A minibinder against a Cellulomonas iron chaperone

A tyrosine sits on a loop of this target, a large aromatic ring with a hydroxyl at its tip, able both to meet a greasy side chain and to form a hydrogen bond. Nearby are a pair of leucines on strands and several arginines and lysines. The protein is an iron chaperone from Cellulomonas, possibly just one domain of it, and the binder was a helical design of 93 residues.

The target sequence: MTDDVEAYFASAPEPHRTTLLAMRATLAELLPEAVETISYGLPTFTVGGKGVAGIGFAARHCQYLPMSGAVTTTLADQLTGYSTSKGAVRVPVDAPLPRELLAALVEARLTEIAAKRG

The starting binder: SREKFRKKLEEYKKLFDKYIRAKRSGGSVSEEHLKKLFRLIVSLIKEAKKKRAQGDDDDDDDDDDYAELMIMFENLAAYAEEDDELEKLLRSL

Co-folded model of the target and the binder:
Amino acid sequence: MTDDVEAYFASAPEPHRTTLLAMRATLAELLPEAVETISYGLPTFTVGGKGVAGIGFAARHCQYLPMSGAVTTTLADQLTGYSTSKGAVRVPVDAPLPRELLAALVEARLTEIAAKRG
Amino acid sequence: SREKFRKKLEEYKKLFDKYIRAKRSGGSVSEEHLKKLFRLIVSLIKEAKKKRAQGDDDDDDDDDDYAELMIMFENLAAYAEEDDELEKLLRSL
Repeated sequence: MTDDVEAYFASAPEPHRTTLLAMRATLAELLPEAVETISYGLPTFTVGGKGVAGIGFAARHCQYLPMSGAVTTTLADQLTGYSTSKGAVRVPVDAPLPRELLAALVEARLTEIAAKRG
Repeated sequence: SREKFRKKLEEYKKLFDKYIRAKRSGGSVSEEHLKKLFRLIVSLIKEAKKKRAQGDDDDDDDDDDYAELMIMFENLAAYAEEDDELEKLLRSL
């Protein structure tokens, strides 16, 4: 599992790889208990079997996936200036999401997970 | 119907996992396998949009299904960078 995650990042071209690794480092700090695995074809931080955050690349952008169809709507004001869908935030190939925004995205998803556990 | 939707989603996950394992080992899946993946995700998105357009569904389960579907769609789109069909579906949401 860890080998698959490392292989994913190694396969990324520059500048994507540097950008992804910056976000990976920040997410690891925000989610110290998370396990990294490949889910849905890209590196995902999981907590208690639930996906919290995913990151990946495409030819002309990187991605952050909140593992939620609601988080990008909930945080719309903080995502002004980014191209978003219900399931992803497009990230410039050379500009990782800032720590404050990553923290907000992660917190929103963790709150969502906690609410569903009831 | 919801159980049927969830079963189709689980089938998609199985096919996608096989695709990923093949790609990680330096292999590939058949063109037929890739087409089945795309047809399944497209069918699931159309079904979810249709249910939302009907306006008869306020329960949380449909929102959860749609959310997971959108995440899986975005993940597939990243792997299939040159697939305009998936991009067109995303833009139509």

Every structure and binding outcome here was computed, and none was measured. A script chose the swaps and made each on the current lead, initially the starting design, which had no reliably modelled position on the target.

The first trial was E74R, in the binder's third helix, and predicted binding was reduced. The swap reversed a charge, but neither version docked convincingly, so there were no trustworthy contacts to explain the difference. It was dropped.

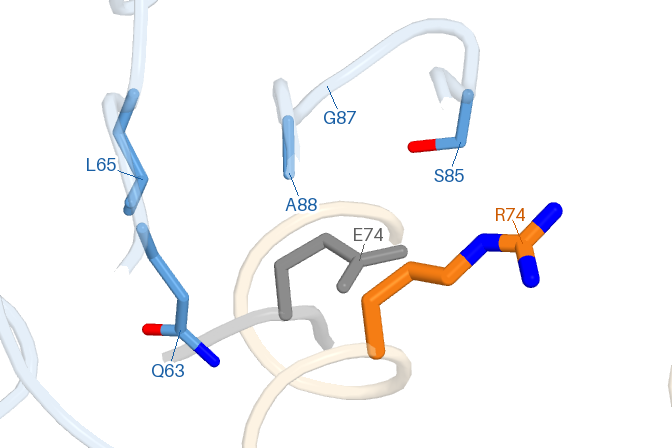
E74R near target Q63, L65, S85, G87 and A88, with the old side chain in gray, the new one in orange and the target's residues in blue. In every panel, a dashed line is a polar contact in that particular model; the text goes by what most predictions agree on, which may be fewer bonds.

Trial two paired N75E with E81L in the same helix, and the modelled interaction got weaker. One position gained an acid and the other lost one. With the binder still unplaced, neither could be blamed, and the starting design remained the current lead.

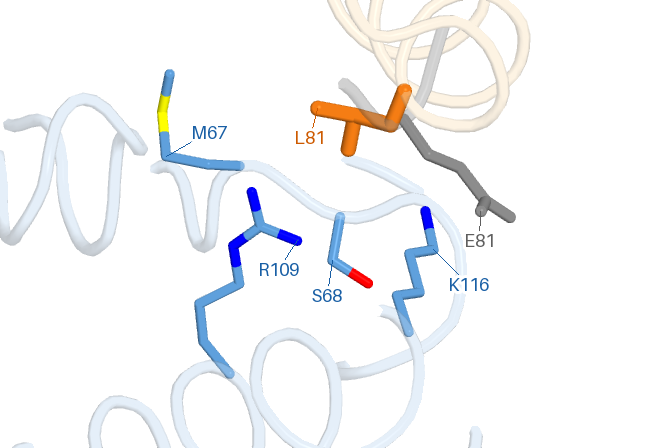
E81L near target M67, S68, R109 and K116, with the old binder laid onto the new pose.

Trial three was N75V alone, and predicted binding was greatly improved. The binder now settled into a definite position, with V75 resting against the target's L42. A small hydrocarbon side chain probably suited that leucine better than asparagine, whose amide is costly to take out of water without a hydrogen bond in return. This became the current lead.

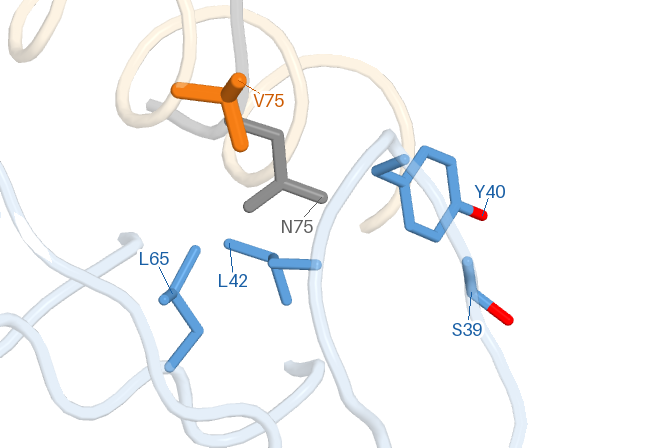
N75V beside target S39, Y40, L42 and L65.

In trial four, R91V in the binder's fourth helix left predicted binding unchanged. The arginine had been close to the target's R90, positive beside positive, and the valine made no lasting contact. Removing the repulsion brought no evident gain, perhaps because flexible side chains in water can avoid each other. The swap was not kept.

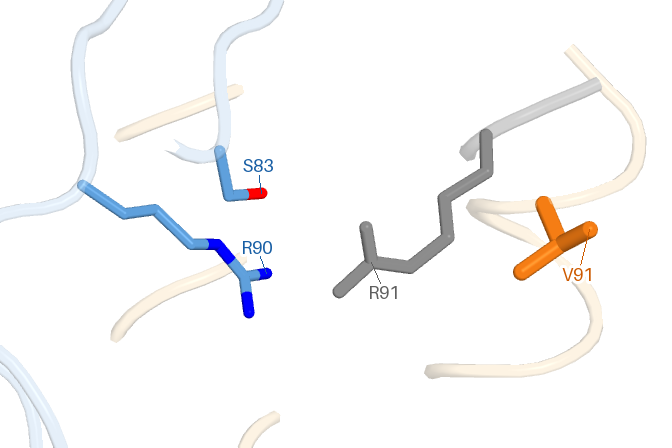
R91V with target S83 and R90.

Trial five, A67Q in the third helix, was predicted to impair binding. Like the alanine, the glutamine lay against the target's S68, and it added a hydrogen bond to E112. But the binder's Y66, A78 and E81 lost their packing on the target's G69, A58 and A59, respectively. The longer side chain may have nudged the helix out of place, costing more than the new bond was worth. Alanine stayed.

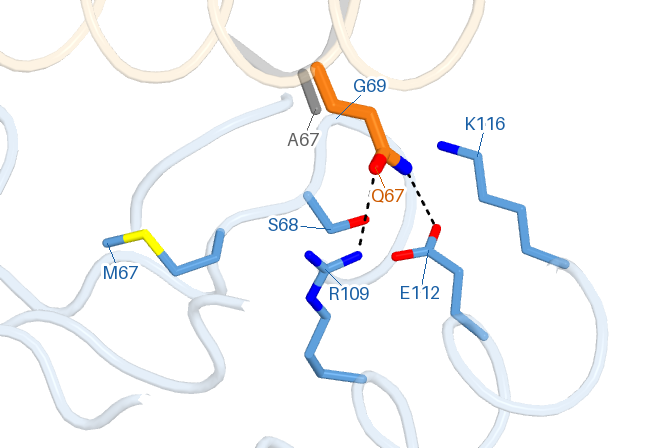
A67Q among target M67, S68, G69, R109, E112 and K116.

Trial six combined V75E and E81Q, and the modelled interaction got much weaker. The binder no longer had a dependable position. In the current lead, V75 had met the target's L42, while E81 had formed salt bridges with R60 and R90 and hydrogen bonds to H61 and the backbone of A59 and R60. Putting a charge beside a leucine and removing one from between arginines were both plausible causes, and the trial could not separate them. Both swaps were discarded.

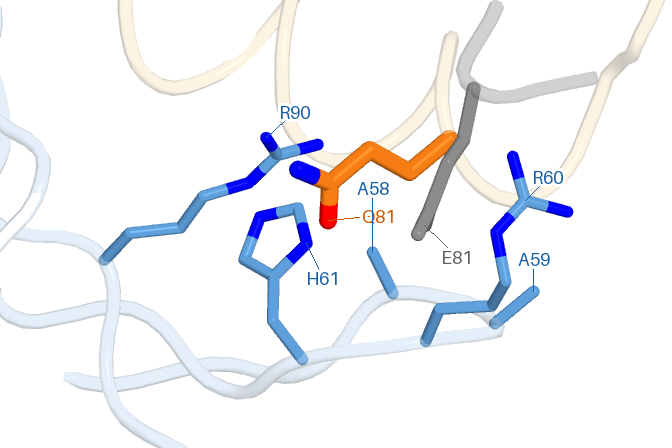
E81Q with target A58, A59, R60, H61 and R90, the variant laid onto the earlier design's pose.

With I71A, the seventh trial, predicted binding was essentially unchanged. The binder's isoleucine had touched the target's Y40, the loop tyrosine, as well as M67, and alanine kept only Y40. Elsewhere, the binder's D63 reached the target's K116 and D64 paired with K50, while E81 lost its packing on A59 and E87 its salt bridge to R90. Gains and losses may have cancelled, and the current lead kept its isoleucine.

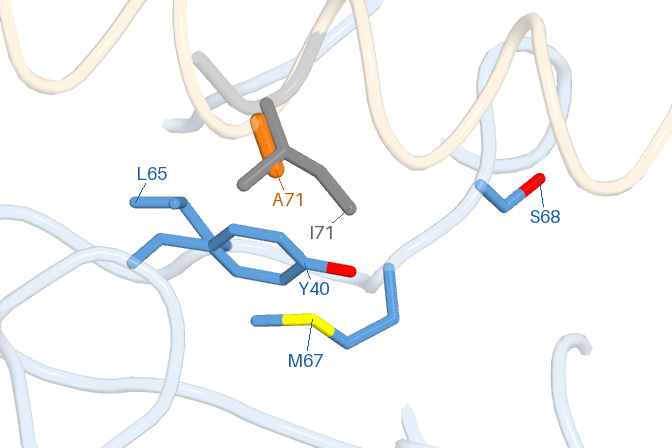
I71A next to target Y40, L65, M67 and S68.

Trial eight made the single swap E81I, and predicted binding was reduced. Isoleucine still leaned on the target's R60, but its side chain could form none of the glutamate's salt bridges or hydrogen bonds. The binder's Y66, A67 and A78 also lost their packing. This suggested that the site valued the carboxylate more than simple bulk, and E81 was retained.

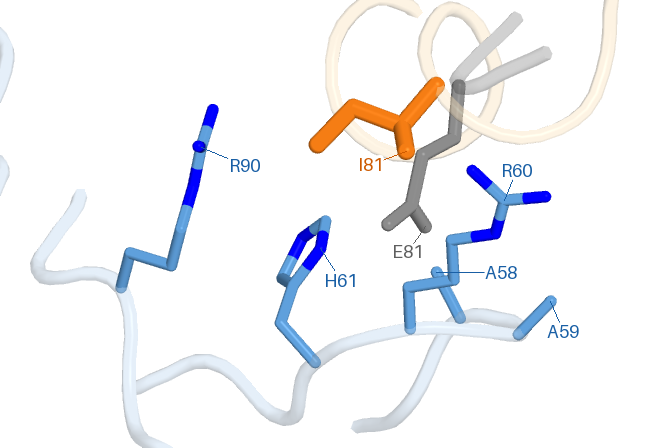
E81I facing target A58, A59, R60, H61 and R90.

Trial nine tried E81R, and the modelled interaction got weaker. The arginine found no stable partner, as one might expect of a positive charge approaching the target's R60 and R90. The binder's I71 picked up the target's L65, but A78 came away from A58. Losing the glutamate's polar network was again the likely cost, and the current lead stood.

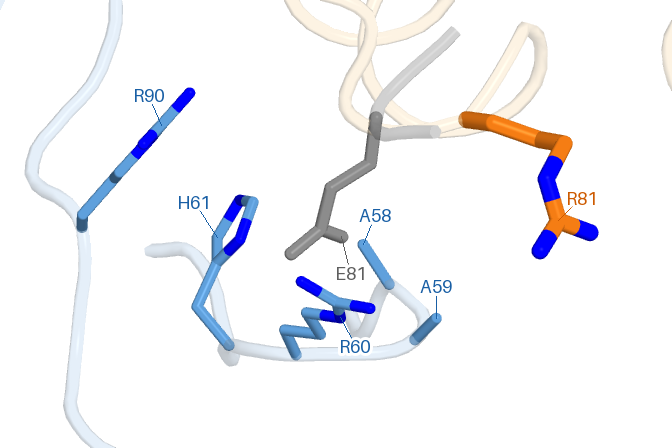
E81R with target A58, A59, R60, H61 and R90.

Trial ten brought E82D and E87Q together, with no appreciable change in predicted binding. The binder's E82 had only grazed the target's A59 and R60, and aspartate grazed A59 alone. In the fourth helix, Q87 gave up the salt bridge to R90, and a few packing contacts shifted elsewhere. That bridge therefore looked dispensable, at least with E81 still present. Neither swap was carried forward.

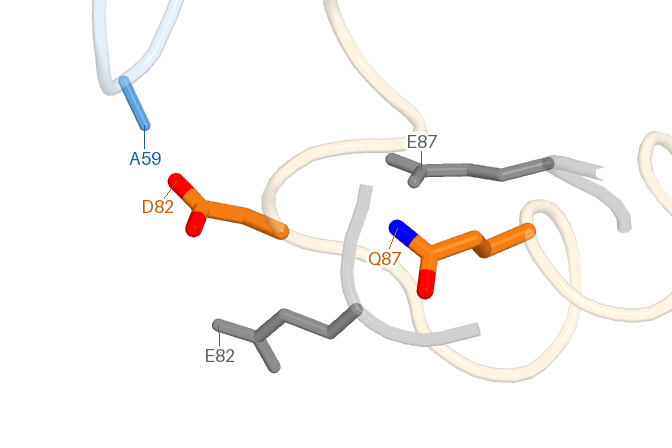
E82D and E87Q, with target A59 drawn and the old binder laid onto the new pose.

In trial eleven, D63E with M72A was predicted to impair binding severely. The binder's D63 had brushed the target's K116, and glutamate held no contact. A72 still touched Y40, though a methyl group offers a ring much less surface than methionine does. Farther off, the binder's Y66 left G69, E81 lost its hydrogen bond to H61, and E87 lost R90. Thinner packing on the tyrosine could have loosened the interface, but neither swap was tested alone, and both were dropped.

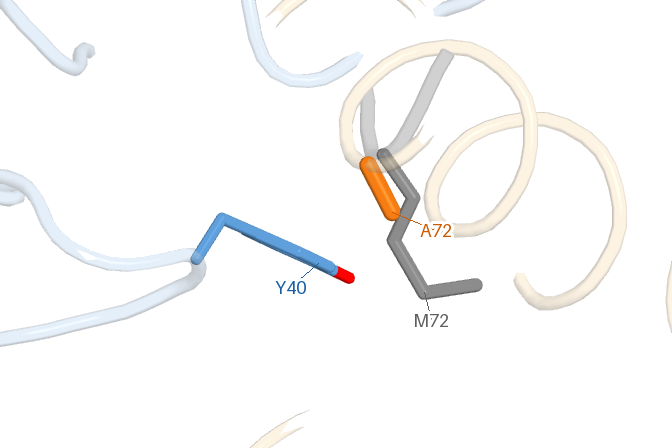
M72A beside target Y40.

Trial twelve joined F16W, in the first helix, to E81Y, and predicted binding was greatly reduced. Tryptophan lay against the target's Y40 as phenylalanine had, while Y81 kept none of the glutamate's contacts. The binder's D63 took over from D64 in pairing with the target's K116, and I71 gained L65. The loss at position 81 fitted the earlier trials, though the larger ring at 16 may have added to it. The current lead was retained.

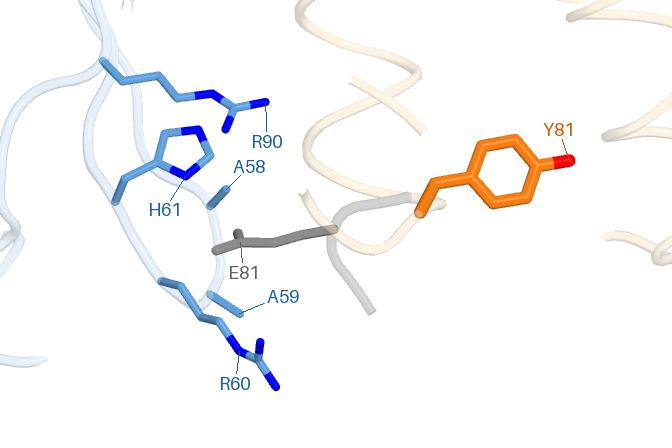
E81Y near target A58, A59, R60, H61 and R90.

Trial thirteen was E68L with E81R, and the modelled interaction got far weaker. The binder could no longer be placed with confidence. Its E68 had both packed against the target's Y40 and hydrogen-bonded to it, and a leucine side chain cannot make that bond. Since E81R alone had done less harm on the same current lead, the extra damage pointed to E68L, at least in this combination. The pair was rejected.

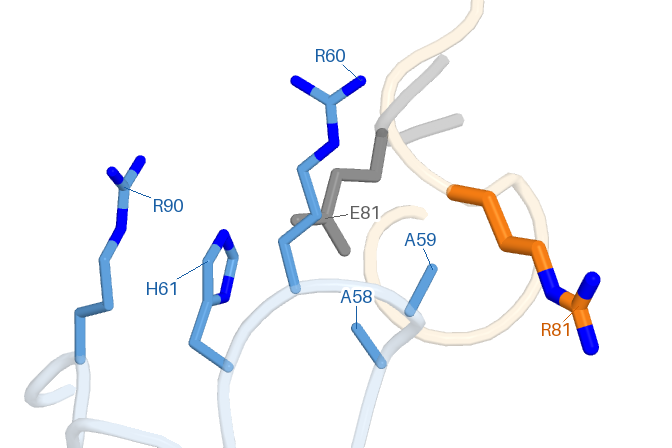
E81R shown with target A58, A59, R60, H61 and R90.

For trial fourteen the swaps were D60A and M70L, and predicted binding was improved. The binder's A60 rested on the target's K116 as the aspartate had. M70 had packed against K86, whereas leucine only skimmed K86 and G69. The binder's D64 gained a salt bridge to K50, and E81 lost its packing on A59. These contacts did not clearly explain the gain, although alanine does favor a helix more than aspartate does. Both swaps entered the current lead.

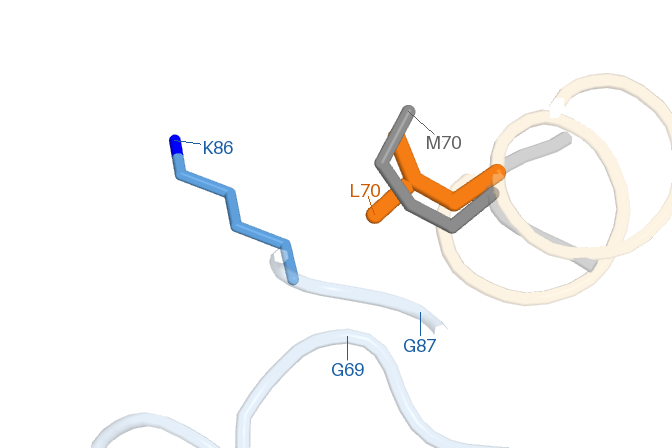
M70L alongside target G69, K86 and G87.

Trial fifteen, E11K with E68D, was predicted to impair binding. Position 11, in the binder's first helix, had no persistent target contact either way. D68 kept the hydrogen bond to the target's Y40 but lost the packing, presumably because aspartate is one carbon shorter. That made E68D the likelier cause, though an indirect effect of the charge reversal remained possible. Neither was kept.

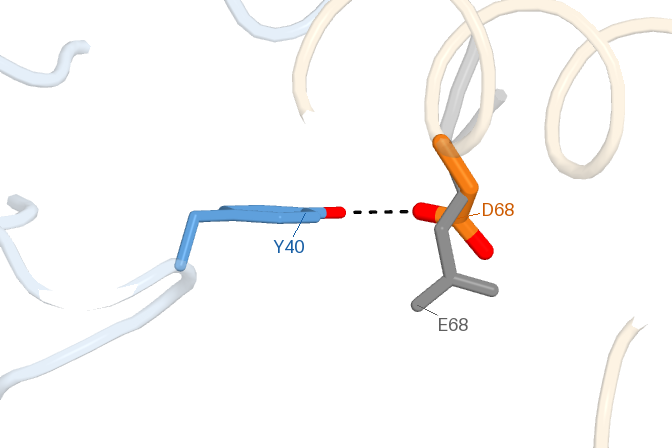
E68D next to target Y40.

Trial sixteen was V75I, and the modelled interaction got weaker. In the current lead, the valine only lightly touched the target's Y40, L42, Q63 and L65. Isoleucine pressed more fully against Y40, L42 and L65, and the binder's I71 gained G87. More contact thus came with a poorer prediction, possibly because the extra carbon crowded a space that suited valine. V75 stayed.

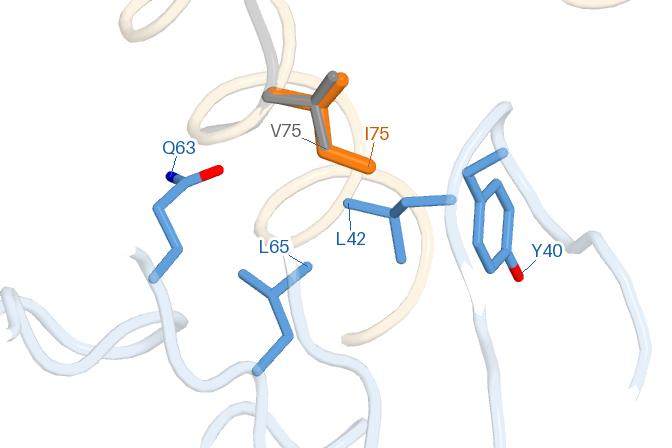
V75I among target Y40, L42, Q63 and L65.

In trial seventeen, K35R and F38V in the binder's second helix made the modelled interaction stronger. Neither position held a contact with the target before or after, and the only gain was the binder's I71 meeting the target's G87. The swaps may have adjusted how the binder's own helices fitted together, but the contacts left the cause open. The pair was carried into the current lead.

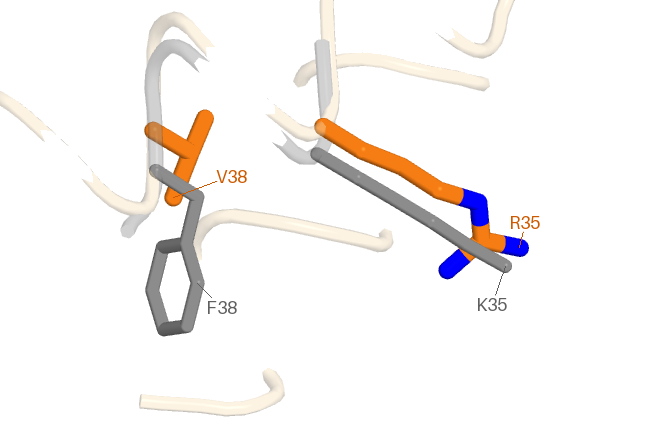
K35R and F38V, with no target residue close enough to be drawn.

Trial eighteen paired E10K with L93V, and predicted binding was unchanged. One lay in the binder's first helix and the other at the end of its chain, and neither engaged the target in either form. The current lead stayed as it was.

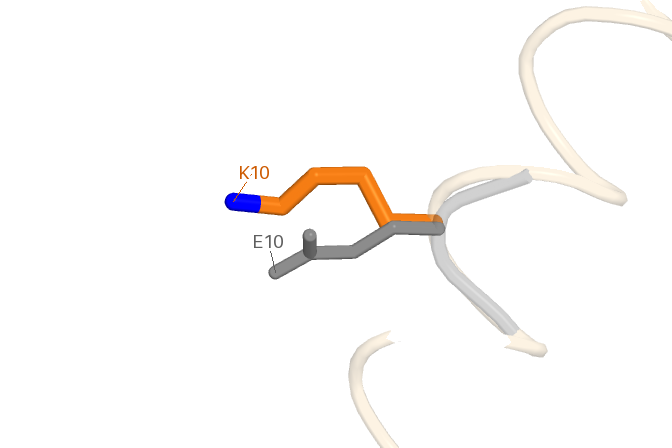
E10K, with no target residue near enough to be drawn.

The best design overall was the one from trial seventeen, carrying K35R, F38V, D60A, M70L and N75V. Its predicted binding was greatly improved over the start, and its interface was modelled with confidence.

The final sequence: SREKFRKKLEEYKKLFDKYIRAKRSGGSVSEEHLRKLVRLIVSLIKEAKKKRAQGDDDDADDDDDYAELLIMFEVLAAYAEEDDELEKLLRSL

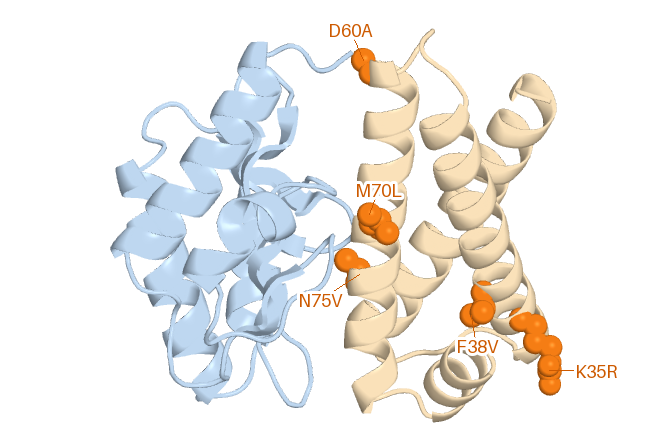
The whole final complex, with the target pale blue, the binder pale orange and the side chains that differ from the start as orange spheres.

So what did this target want? The predictions favored a binder whose third helix served two sites. At the first, the target's Y40 was surrounded by the binder's F16, E68, I71 and M72. Glutamate seemed to suit position 68, being long enough to pack and able to hydrogen-bond. Position 71 tolerated alanine, while the case for keeping F16 and M72 rested on paired swaps. Position 75, near the target's L42, favored a small hydrophobic side chain: valine brought the large predicted gain, even though it was not among the firm contacts of the final model.

At the second site, the predictions favored glutamate at binder position 81, reaching the target's R60, H61 and R90 and the loop backbone at A59 and R60. Every variant that replaced it fared worse. Between the two sites, the binder's E74 hydrogen-bonded to the target's S85 and lay against G87 and A88, and position 67 preferred alanine to glutamine.

The predictions argued against a hydrophobic or positive residue at 81, a polar or larger one at 75, and probably a shorter or nonpolar one at 68. They also gave little reason to pursue extra contacts for their own sake, or to tune the charges at binder positions 87 and 91.